Side-chain recognition of a Sphingomonas STAS/SEC14 domain-containing protein by an antibody Fv

Target sequence: MYDVSFDHDAQLLAIRWHRIFTPDEVVAYTRDVMRQFLAAHFRPGYRLMIDMSACGPQAQETLAALAQHMGPFPKASRIAIVAISAVLRGQVRRVMTQSYMRLFDDAAAARGWVVE

Starting Fv: VH: QVQLQESGPGLVKPSETLSLTCTVSGGSIRGQLWSWIRQPPGKGLEWIGYIIASGNTGYNPSLKSRVTISVDTAKNQFSLNLNSVTAADTAVYYCARGQYEGRRGNTITKVEDVWGQGTPVTVSS VL: DIVMTQSPLSLPVTPGEPASMSCRSSQSLDYPYGISVLDWYLQKPGQSPQLLIYLASNRASGVSDRFSGSGSGTNFTLKISRVEAEDVGVYYCMQRSTDPYTFGPGTKVDIK

Predicted complex (target, then binder):
């Protein structure tokens, strides 16, 4: 469903989504990522990269669940999101309201910027 | 598997600097969080601080004015310097890695810590 | 600094019987999603500490299922379902929710 990696040197949490989530899967996802975050001794102020390049458009109820359940997650200092589909990019842009967030269509460019 | 070994003098004179090195073998120092912890004789554990390979550190405020932790990625080592030592700094000093290891693909599947054996340091004239 | 306390400080045990010890913090260790950032360590005689339980209730790799952790907020418990001779040592709780990381004073477990 998704891949998670931690790089302490870059202070980077990198997540790759392999497919679309259901709303119930969002709840399990946020708890699992939080558990791994704390087990890895990560801290607020980290860098976050989410690679959604393998994903198509998300259901509206899934986007709402993500917005709700990710709110309490420790705050990143930069967030890079990779999305290829024009529809998905539009969906992501509507929920990316923070100045420290950027949308990319290339994973290498995203990684380069987020770890700056 | 990753192993840690502390090294340094076991006896340090008051007012001098305690210098210890932790050598990491069986794995890379990169991408991990590395800590120093001490235990005075007959007492509990006290966290000293941590370092990551980029050089970023965090220190216990009670020691911050006297402590420096550094890393040498080429030698796969990290070090502790504690200045102006007194008898209160007599302890066993441990180095340790943060708490997770082992992934299957992209999910942490094992959580364990790794500690060195500890090195006793006495501060005495 | 978050102050950690443990009780009892000394816990004589009989092999084969259960044992229980508690840890308390001066402020909540809770994070979102029902996770508490409290770890338990065992230091056997003459050895370095070793992780037993992380995030209040998760056993570390290789740790016997005789050990279990529970609790949330400021109150945490470590239980041993059936004590064995190898369980002798000092048990420390540690919080890492807030810097600096702080340890409790330890519960010393000895055979009666």
């Amino acid at each position: 469903m998704y891949d998670v990696s931690f790089d302490h040197d870059a202070q980077l949490l990198a997540i790759r989504w392999h497919r679309i989530f259901t709303p119930d899967e969002v709840v399990a996802y946020t708890r699992d990522v939080m558990r791994q975050f704390l087990a890895a001794h990560f801290r607020p102020g980290y860098r976050l990269m989410i690679d959604m390049s393998a994903c198509g458009p998300q259901a509206q109820e899934t986007l709402a669940a993500l917005a709700q359940h990710m709110g309490p997650f420790p705050k990143a200092s930069r967030i890079a999101i990779v999305a290829i589909s024009a529809v998905l990019r539009g969906q992501v842009r509507r929920v990316m309201t923070q100045s420290y967030m950027r949308l990319f269509d290339d994973a290498a460019a995203a990684r380069g910027w987020v770890v700056e | 598997q990753v192993q840690l070994q502390e090294s340094g003098p076991g006896l340090v004179k008051p007012s001098e600097t305690l210098s210890l090195t932790c050598t990491v073998s069986g794995g890379s120092i990169r991408g991990q969080l590395w800590s120093w912890i001490r235990q005075p004789p007959g007492k509990g554990l006290e966290w000293i601080g941590y370092i990551i390979a980029s050089g970023n550190t965090g220190y216990n405020p009670s020691l911050k004015s006297r402590v420096t932790i550094s890393v040498d990625t080429a030698k796969n080592q990290f070090s502790l310097n504690l200045n102006s030592v007194t008898a209160a700094d007599t302890a066993v000093y441990y180095c340790a890695r943060g708490q997770y290891e082992g992934r299957r693909g992209n999910t942490i599947t094992k959580v364990e810590d790794v500690w060195g054996q500890g090195t006793p340091v006495t501060v005495s004239s | 600094d978050i102050v950690m306390t443990q009780s009892p400080l000394s816990l004589p045990v009989t092999p084969g019987e259960p044992a229980s010890m508690s840890c308390r913090s001066s402020q909540s260790l809770d994070y979102p999603y029902g996770i508490s950032v409290l770890d338990w360590y065992l230091q056997k005689p003459g050895q370095s500490p070793q992780l037993l339980i992380y995030l209040a209730s998760n056993r570390a790799s290789g740790v016997s299922d005789r050990f279990s952790g529970s609790g949330s907020g400021t109150n945490f418990t470590l239980k041993i379902s059936r004590v064995e001779a190898e369980d002798v040592g000092v048990y420390y709780c540690m919080q890492r929710s807030t810097d600096p990381y702080t340890f409790g004073p330890g519960t010393k477990v000895d055979i009666k």

The site spans the target's N-terminal strands, the loop bearing His8 and Asp9, and a helix running from Thr30 to Ala40, followed by His41 and Arg43. The starting heavy chain meets the loop and the end of the helix, while the light chain lies along Met34, Arg35 and Leu38.

Binder residues carry the prefix H: (heavy) or L: (light) and are numbered sequentially along each chain; target residues have no prefix. All structures and binding outcomes are computed rather than measured. Each variant is compared with the parent sequence, the best design so far, which changes only where stated.

1. Under H:Arg30Lys + L:Pro32Glu + L:Tyr101Phe, predicted affinity falls sharply. In the parent sequence, H:Arg30 grazes Asp9, L:Pro32 rests on Pro72 and L:Tyr101 hydrogen-bonds to Arg43. Glutamate puts charge at a nonpolar contact and phenylalanine lacks the hydroxyl, but the variant cannot be placed reliably on the target, so the cause stays open.

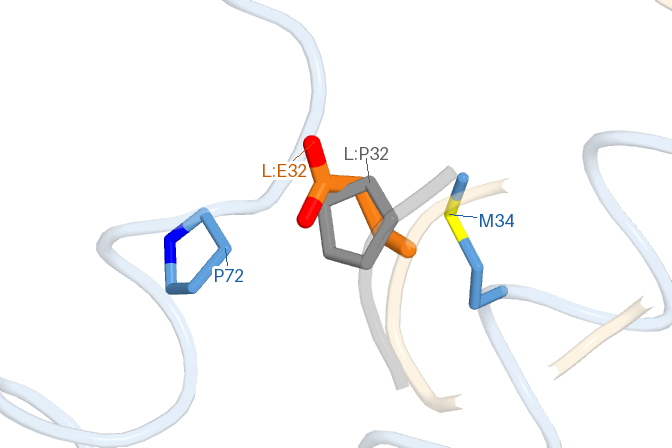
L:Pro32Glu near Met34 and Pro72, with the old side chain gray, the new one orange and target residues blue. Dashes in these pictures mark polar contacts in a single prediction; the text follows the consensus of the predictions, so the two can differ.

2. L:Tyr33Asn produces looser predicted binding. This CDR-L1 tyrosine lies against Thr30, Arg31, Met34, His69, Pro72 and Phe73, whereas asparagine keeps only a backbone hydrogen bond to Arg31. Heavy-chain contacts with His8 and Asp9 also lapse, suggesting that the ring helps seat this Fv.

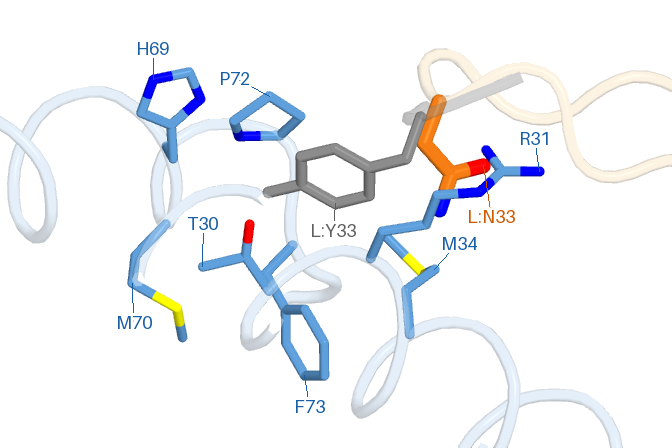
L:Tyr33Asn beside Thr30, Arg31, Met34, Pro72 and Phe73.

3. For H:Asn56Tyr + H:Gly58Arg + L:Asn58Asp, the computed effect on binding is favorable, and all three enter the parent sequence. In CDR-L2, L:Asp58 forms a salt bridge with Arg35 where asparagine had no stable partner. In CDR-H2, H:Tyr56 makes no lasting contact, and H:Arg58 sits near the like-charged Arg43, which loses its bond to L:Tyr101. The salt bridge is a plausible contributor, although the substitutions are not separated.

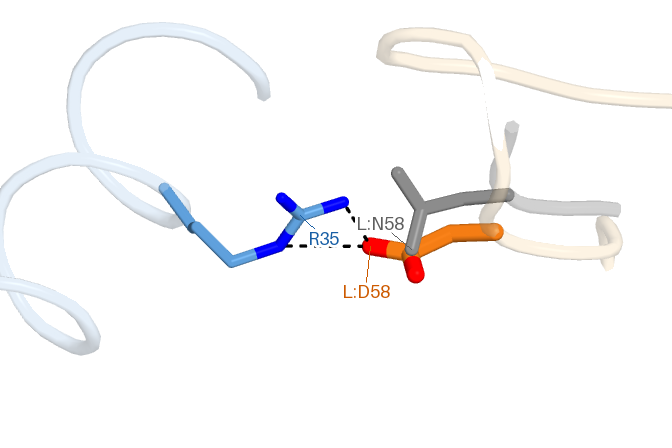
L:Asn58Asp beside Arg35.

4. The predicted outcome of L:Asp58Lys is a loss of binding. The salt bridge gives way to a glancing contact with Arg35, and H:Tyr100 leaves Ala39 and Ala40. This isolated charge reversal supports a preference for an acid opposite Arg35.

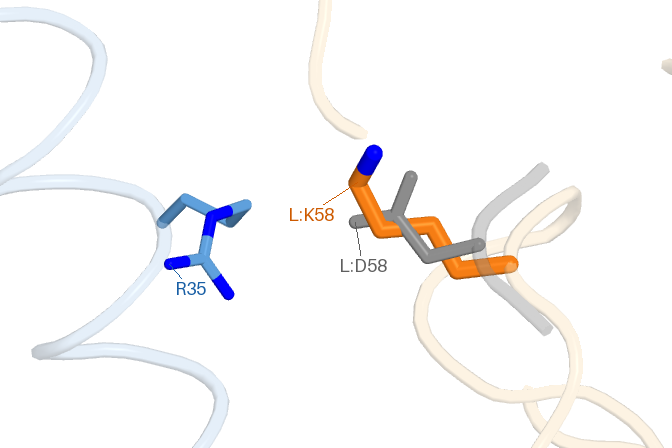
L:Asp58Lys beside Arg35.

5. With H:Leu33Pro + H:Arg58Lys + H:Gly102Lys + L:Tyr31His, modelled affinity drops steeply. Proline gives up leucine's packing on His41, and the smaller histidine ring keeps Leu38 but loses Met34. H:Lys58 retains the positive charge near Arg43, H:Lys102 finds no partner, and H:Tyr100 loses Gln36 and Ala39. Reduced packing may explain the decline, but no single substitution can be blamed.

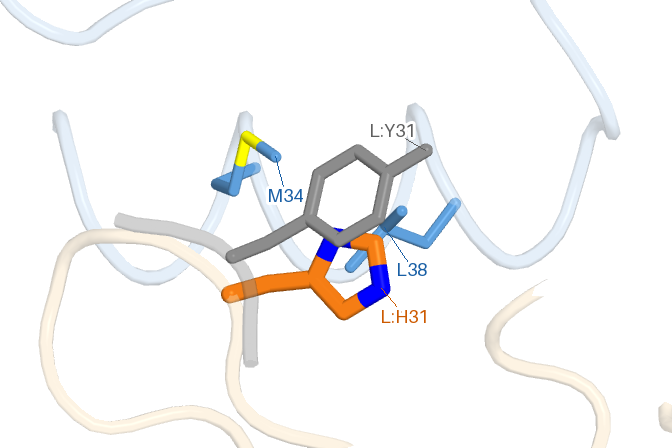
L:Tyr31His beside Met34 and Leu38.

6. H:Arg58Tyr + L:Leu55Trp + L:Arg96Ser gives much looser predicted binding, with no dependable model of the complex. The charge near Arg43 is removed, but tryptophan may crowd the space that leucine fills against Arg35 and Leu38. Serine is probably too short to replace L:Arg96, which reaches the Leu38 backbone and packs against His41.

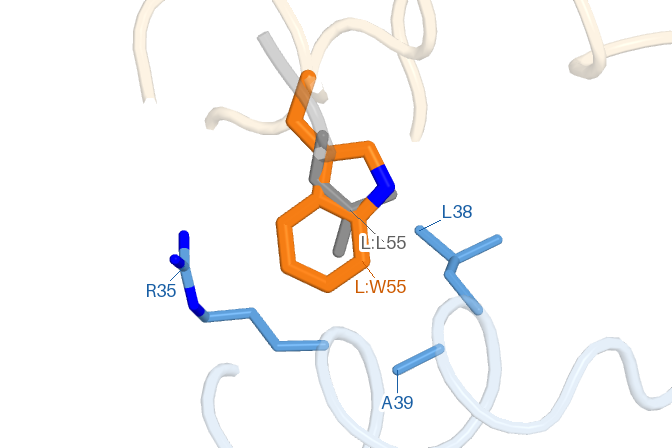
L:Leu55Trp near Arg35, Leu38 and Ala39.

7. H:Gly31Asn + H:Arg103Tyr + H:Gly105Lys + L:Gly34Gln is predicted to be neutral for binding and is not retained. H:Asn31 preserves backbone bonds to His8 and Asp9 and adds contact with Asp7. H:Tyr103 lies along Asp3, Val4 and Ser5, where arginine only brushed the target. H:Lys105 trades a backbone bond to Asp3 for packing, and L:Gln34 gains a backbone bond to Arg31. The added contacts bring no clear net benefit.

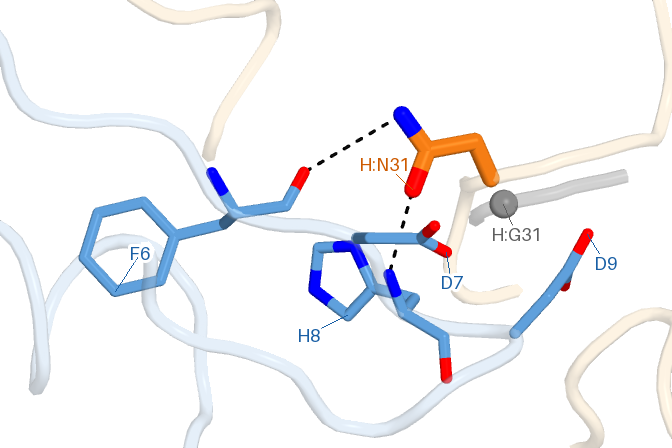
H:Gly31Asn beside Asp7, His8 and Asp9.

8. The computed outcome of H:Ile52Thr is improved binding, and it joins the parent sequence. Isoleucine had come to skim His8 and Gln11, whereas threonine packs against His8, and nearby H:Ser54 gains hydrogen bonds to Asp9. A smaller, more polar side chain probably lets CDR-H2 settle closer to this loop.

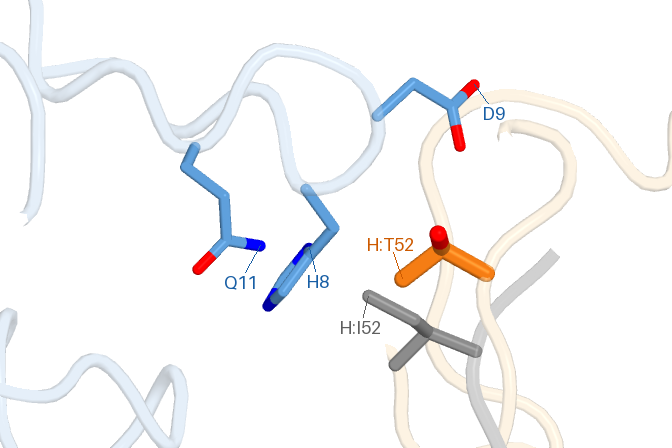
H:Ile52Thr beside His8, Asp9 and Gln11.

9. Under H:Gly102Ser + H:Ile108Leu + L:Tyr33Asn, expected affinity moves far downward. Asparagine again surrenders the tyrosine's broad contact, and neither new CDR-H3 residue engages the target steadily. H:Tyr100 also loses Phe6, and H:Arg103 loses Tyr2, so both chains give up contacts.

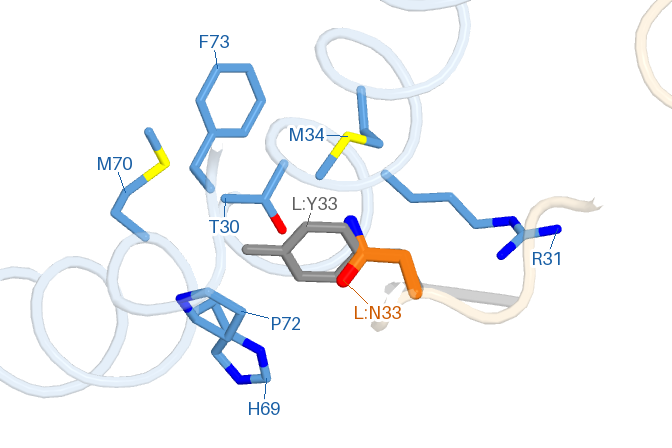
L:Tyr33Asn near Thr30, Arg31, Met34 and Pro72.

10. H:Gly98Pro + H:Gln99Leu + H:Gly102Ser + L:Tyr33Asn produces tighter predicted binding and becomes the parent sequence. H:Pro98 packs against His41, which glycine did not engage, while H:Leu99 and H:Ser102 touch the target only lightly. H:Tyr100 exchanges Gln36 and Ala39 for His8, and H:Glu101 gains a salt bridge with Arg35. L:Asn33 keeps just its backbone bond to Arg31.

Since variant 9 shares the serine and asparagine, the difference lies in adding H:Pro98 and H:Leu99, in keeping H:Ile108, or both. Proline restricts the backbone and may favor a CDR-H3 shape that offsets the missing tyrosine.

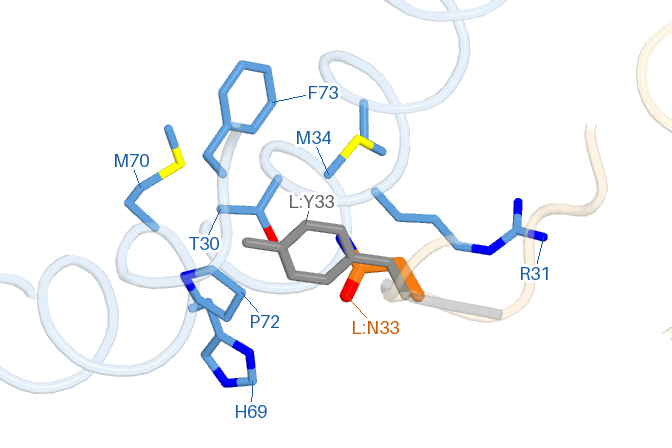
L:Tyr33Asn near Arg31, Met34 and Phe73.

11. For L:Tyr31His + L:Leu55Ile + L:Asp58Lys, the modelled effect on binding is unfavorable. Histidine here touches both Met34 and Leu38, but isoleucine keeps Ala39 while losing Arg35 and Leu38. Lysine replaces the Arg35 salt bridge with a like-charge pairing. The decline agrees with variant 4, though the other substitutions may contribute.

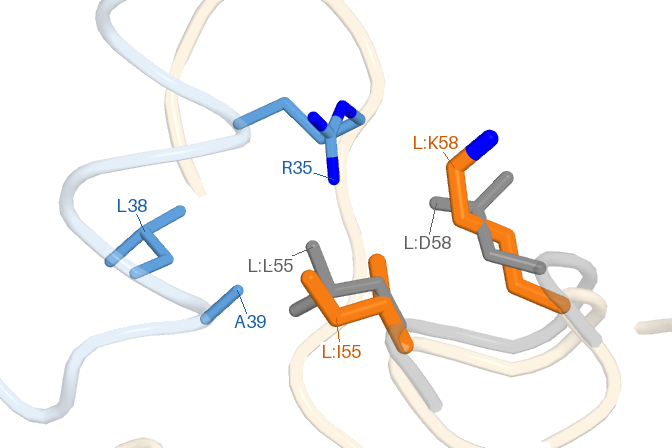
L:Leu55Ile and L:Asp58Lys beside Arg35, Leu38 and Ala39.

12. The predicted outcome of H:Thr52Lys is a loss of binding. Lysine still packs against His8 and even hydrogen-bonds to it, but H:Gly31 loses a backbone bond to that residue, and H:Tyr100 leaves Phe6 and His8. The long side chain seems to disturb its neighbors, consistent with threonine also outperforming the bulkier isoleucine.

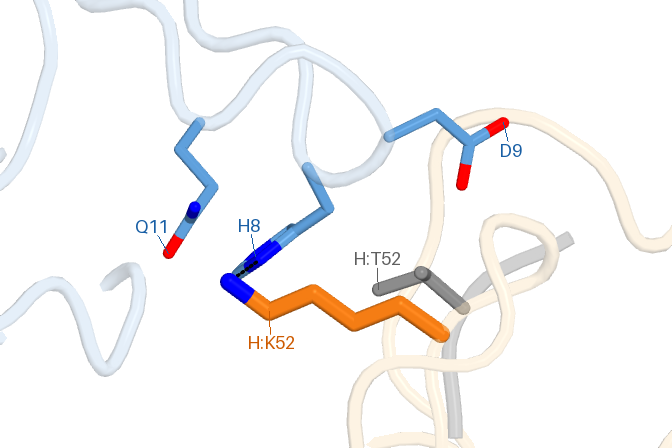
H:Thr52Lys beside His8, Asp9 and Gln11.

13. With H:Tyr100Leu + H:Arg103Ser + L:Gly34Thr, computed affinity falls markedly. Leucine keeps His8 and Ala40 but misses Phe6. Serine preserves backbone pairing with Val4 and bonds to Gln36, yet forfeits arginine's Asp32 salt bridge and its packing on Tyr2 and Val4. L:Thr34, like glycine, only brushes Arg31. The shortened CDR-H3 side chains are the likelier causes.

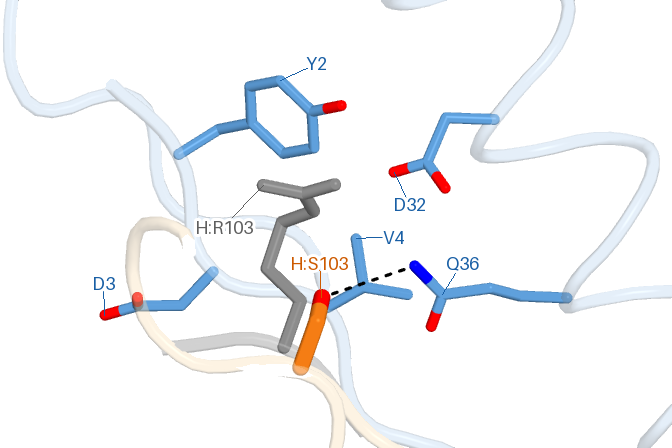
H:Arg103Ser near Tyr2, Val4, Asp32 and Gln36.

14. H:Gly31Ser + H:Ala53Met + H:Tyr56Asn + L:Pro32Leu gives far looser predicted binding. Serine touches Asp9 but lacks glycine's backbone bonds to the loop, and methionine loses alanine's bond to Asp9. Asparagine gives up the contact H:Tyr56 now makes with Gln11, while leucine still meets Pro72. Disrupted loop recognition is a likely cause, although variant 7 suggests that H:31 need not be glycine.

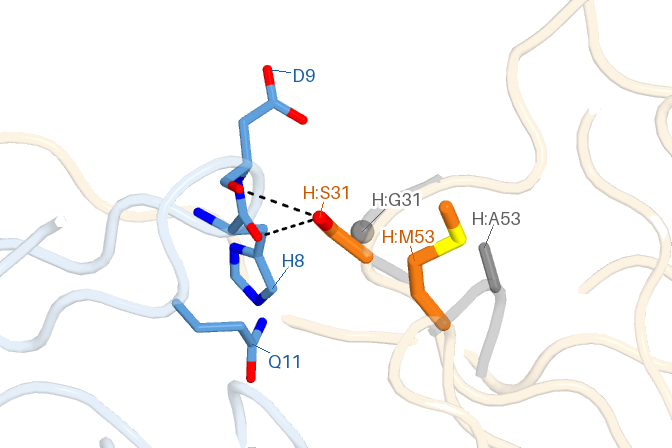
H:Gly31Ser and H:Ala53Met near His8, Asp9 and Gln11, with the old binder laid onto the new pose.

15. L:Tyr101Lys is predicted to be strongly unfavorable for binding. In the parent sequence, this CDR-L3 tyrosine now packs against His41 and hydrogen-bonds to it, while lysine scarcely reaches it. Contacts with Phe6, Gln36 and Arg31 lapse elsewhere, suggesting that the ring and its hydroxyl support the wider interface.

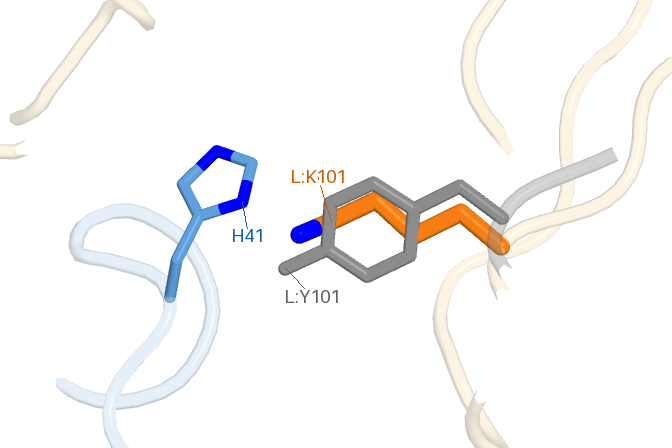
L:Tyr101Lys beside His41.

Variant 10 is the best design overall, with a confidently modelled interface and much stronger predicted binding than the starting Fv. It carries H:Ile52Thr + H:Asn56Tyr + H:Gly58Arg + H:Gly98Pro + H:Gln99Leu + H:Gly102Ser + L:Tyr33Asn + L:Asn58Asp.

Final Fv: VH: QVQLQESGPGLVKPSETLSLTCTVSGGSIRGQLWSWIRQPPGKGLEWIGYITASGYTRYNPSLKSRVTISVDTAKNQFSLNLNSVTAADTAVYYCARPLYESRRGNTITKVEDVWGQGTPVTVSS VL: DIVMTQSPLSLPVTPGEPASMSCRSSQSLDYPNGISVLDWYLQKPGQSPQLLIYLASDRASGVSDRFSGSGSGTNFTLKISRVEAEDVGVYYCMQRSTDPYTFGPGTKVDIK

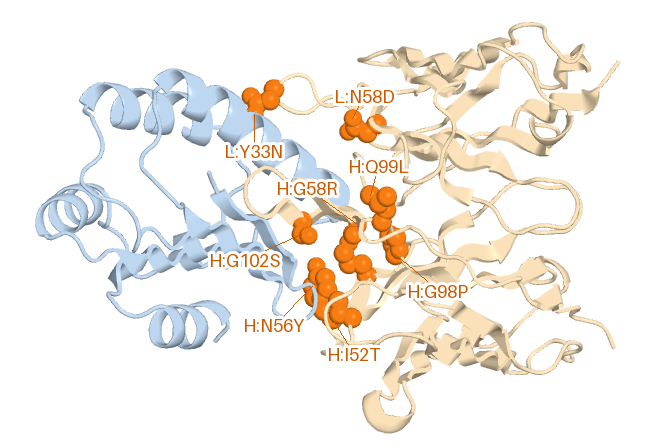
The whole final complex, with the target pale blue, the binder pale orange and side chains that differ from the start as orange spheres.

The clearest preferences in the predictions are an acid at L:58 opposite Arg35, a compact threonine at H:52 against His8, and tyrosine at L:101 against His41. Lysine is disfavored at all three.

On less direct evidence, the predictions favor preserving the backbone bonds from H:Gly31, H:Ala53 and H:Ser54 to the His8–Asp9 loop. They also favor a CDR-H3 with H:Pro98 at His41, aromatic H:Tyr100 at Phe6 and His8, acidic H:Glu101 at Arg35, and the long, basic H:Arg103 at Tyr2, Val4 and Asp32. Leu38 is covered by nonpolar packing from L:Tyr31, L:Ile35 and L:Leu55, with L:Arg96 bonding to its backbone. Shortening these contacting side chains is best avoided, and the loss of L:Tyr33 is favored only alongside the CDR-H3 changes of variant 10.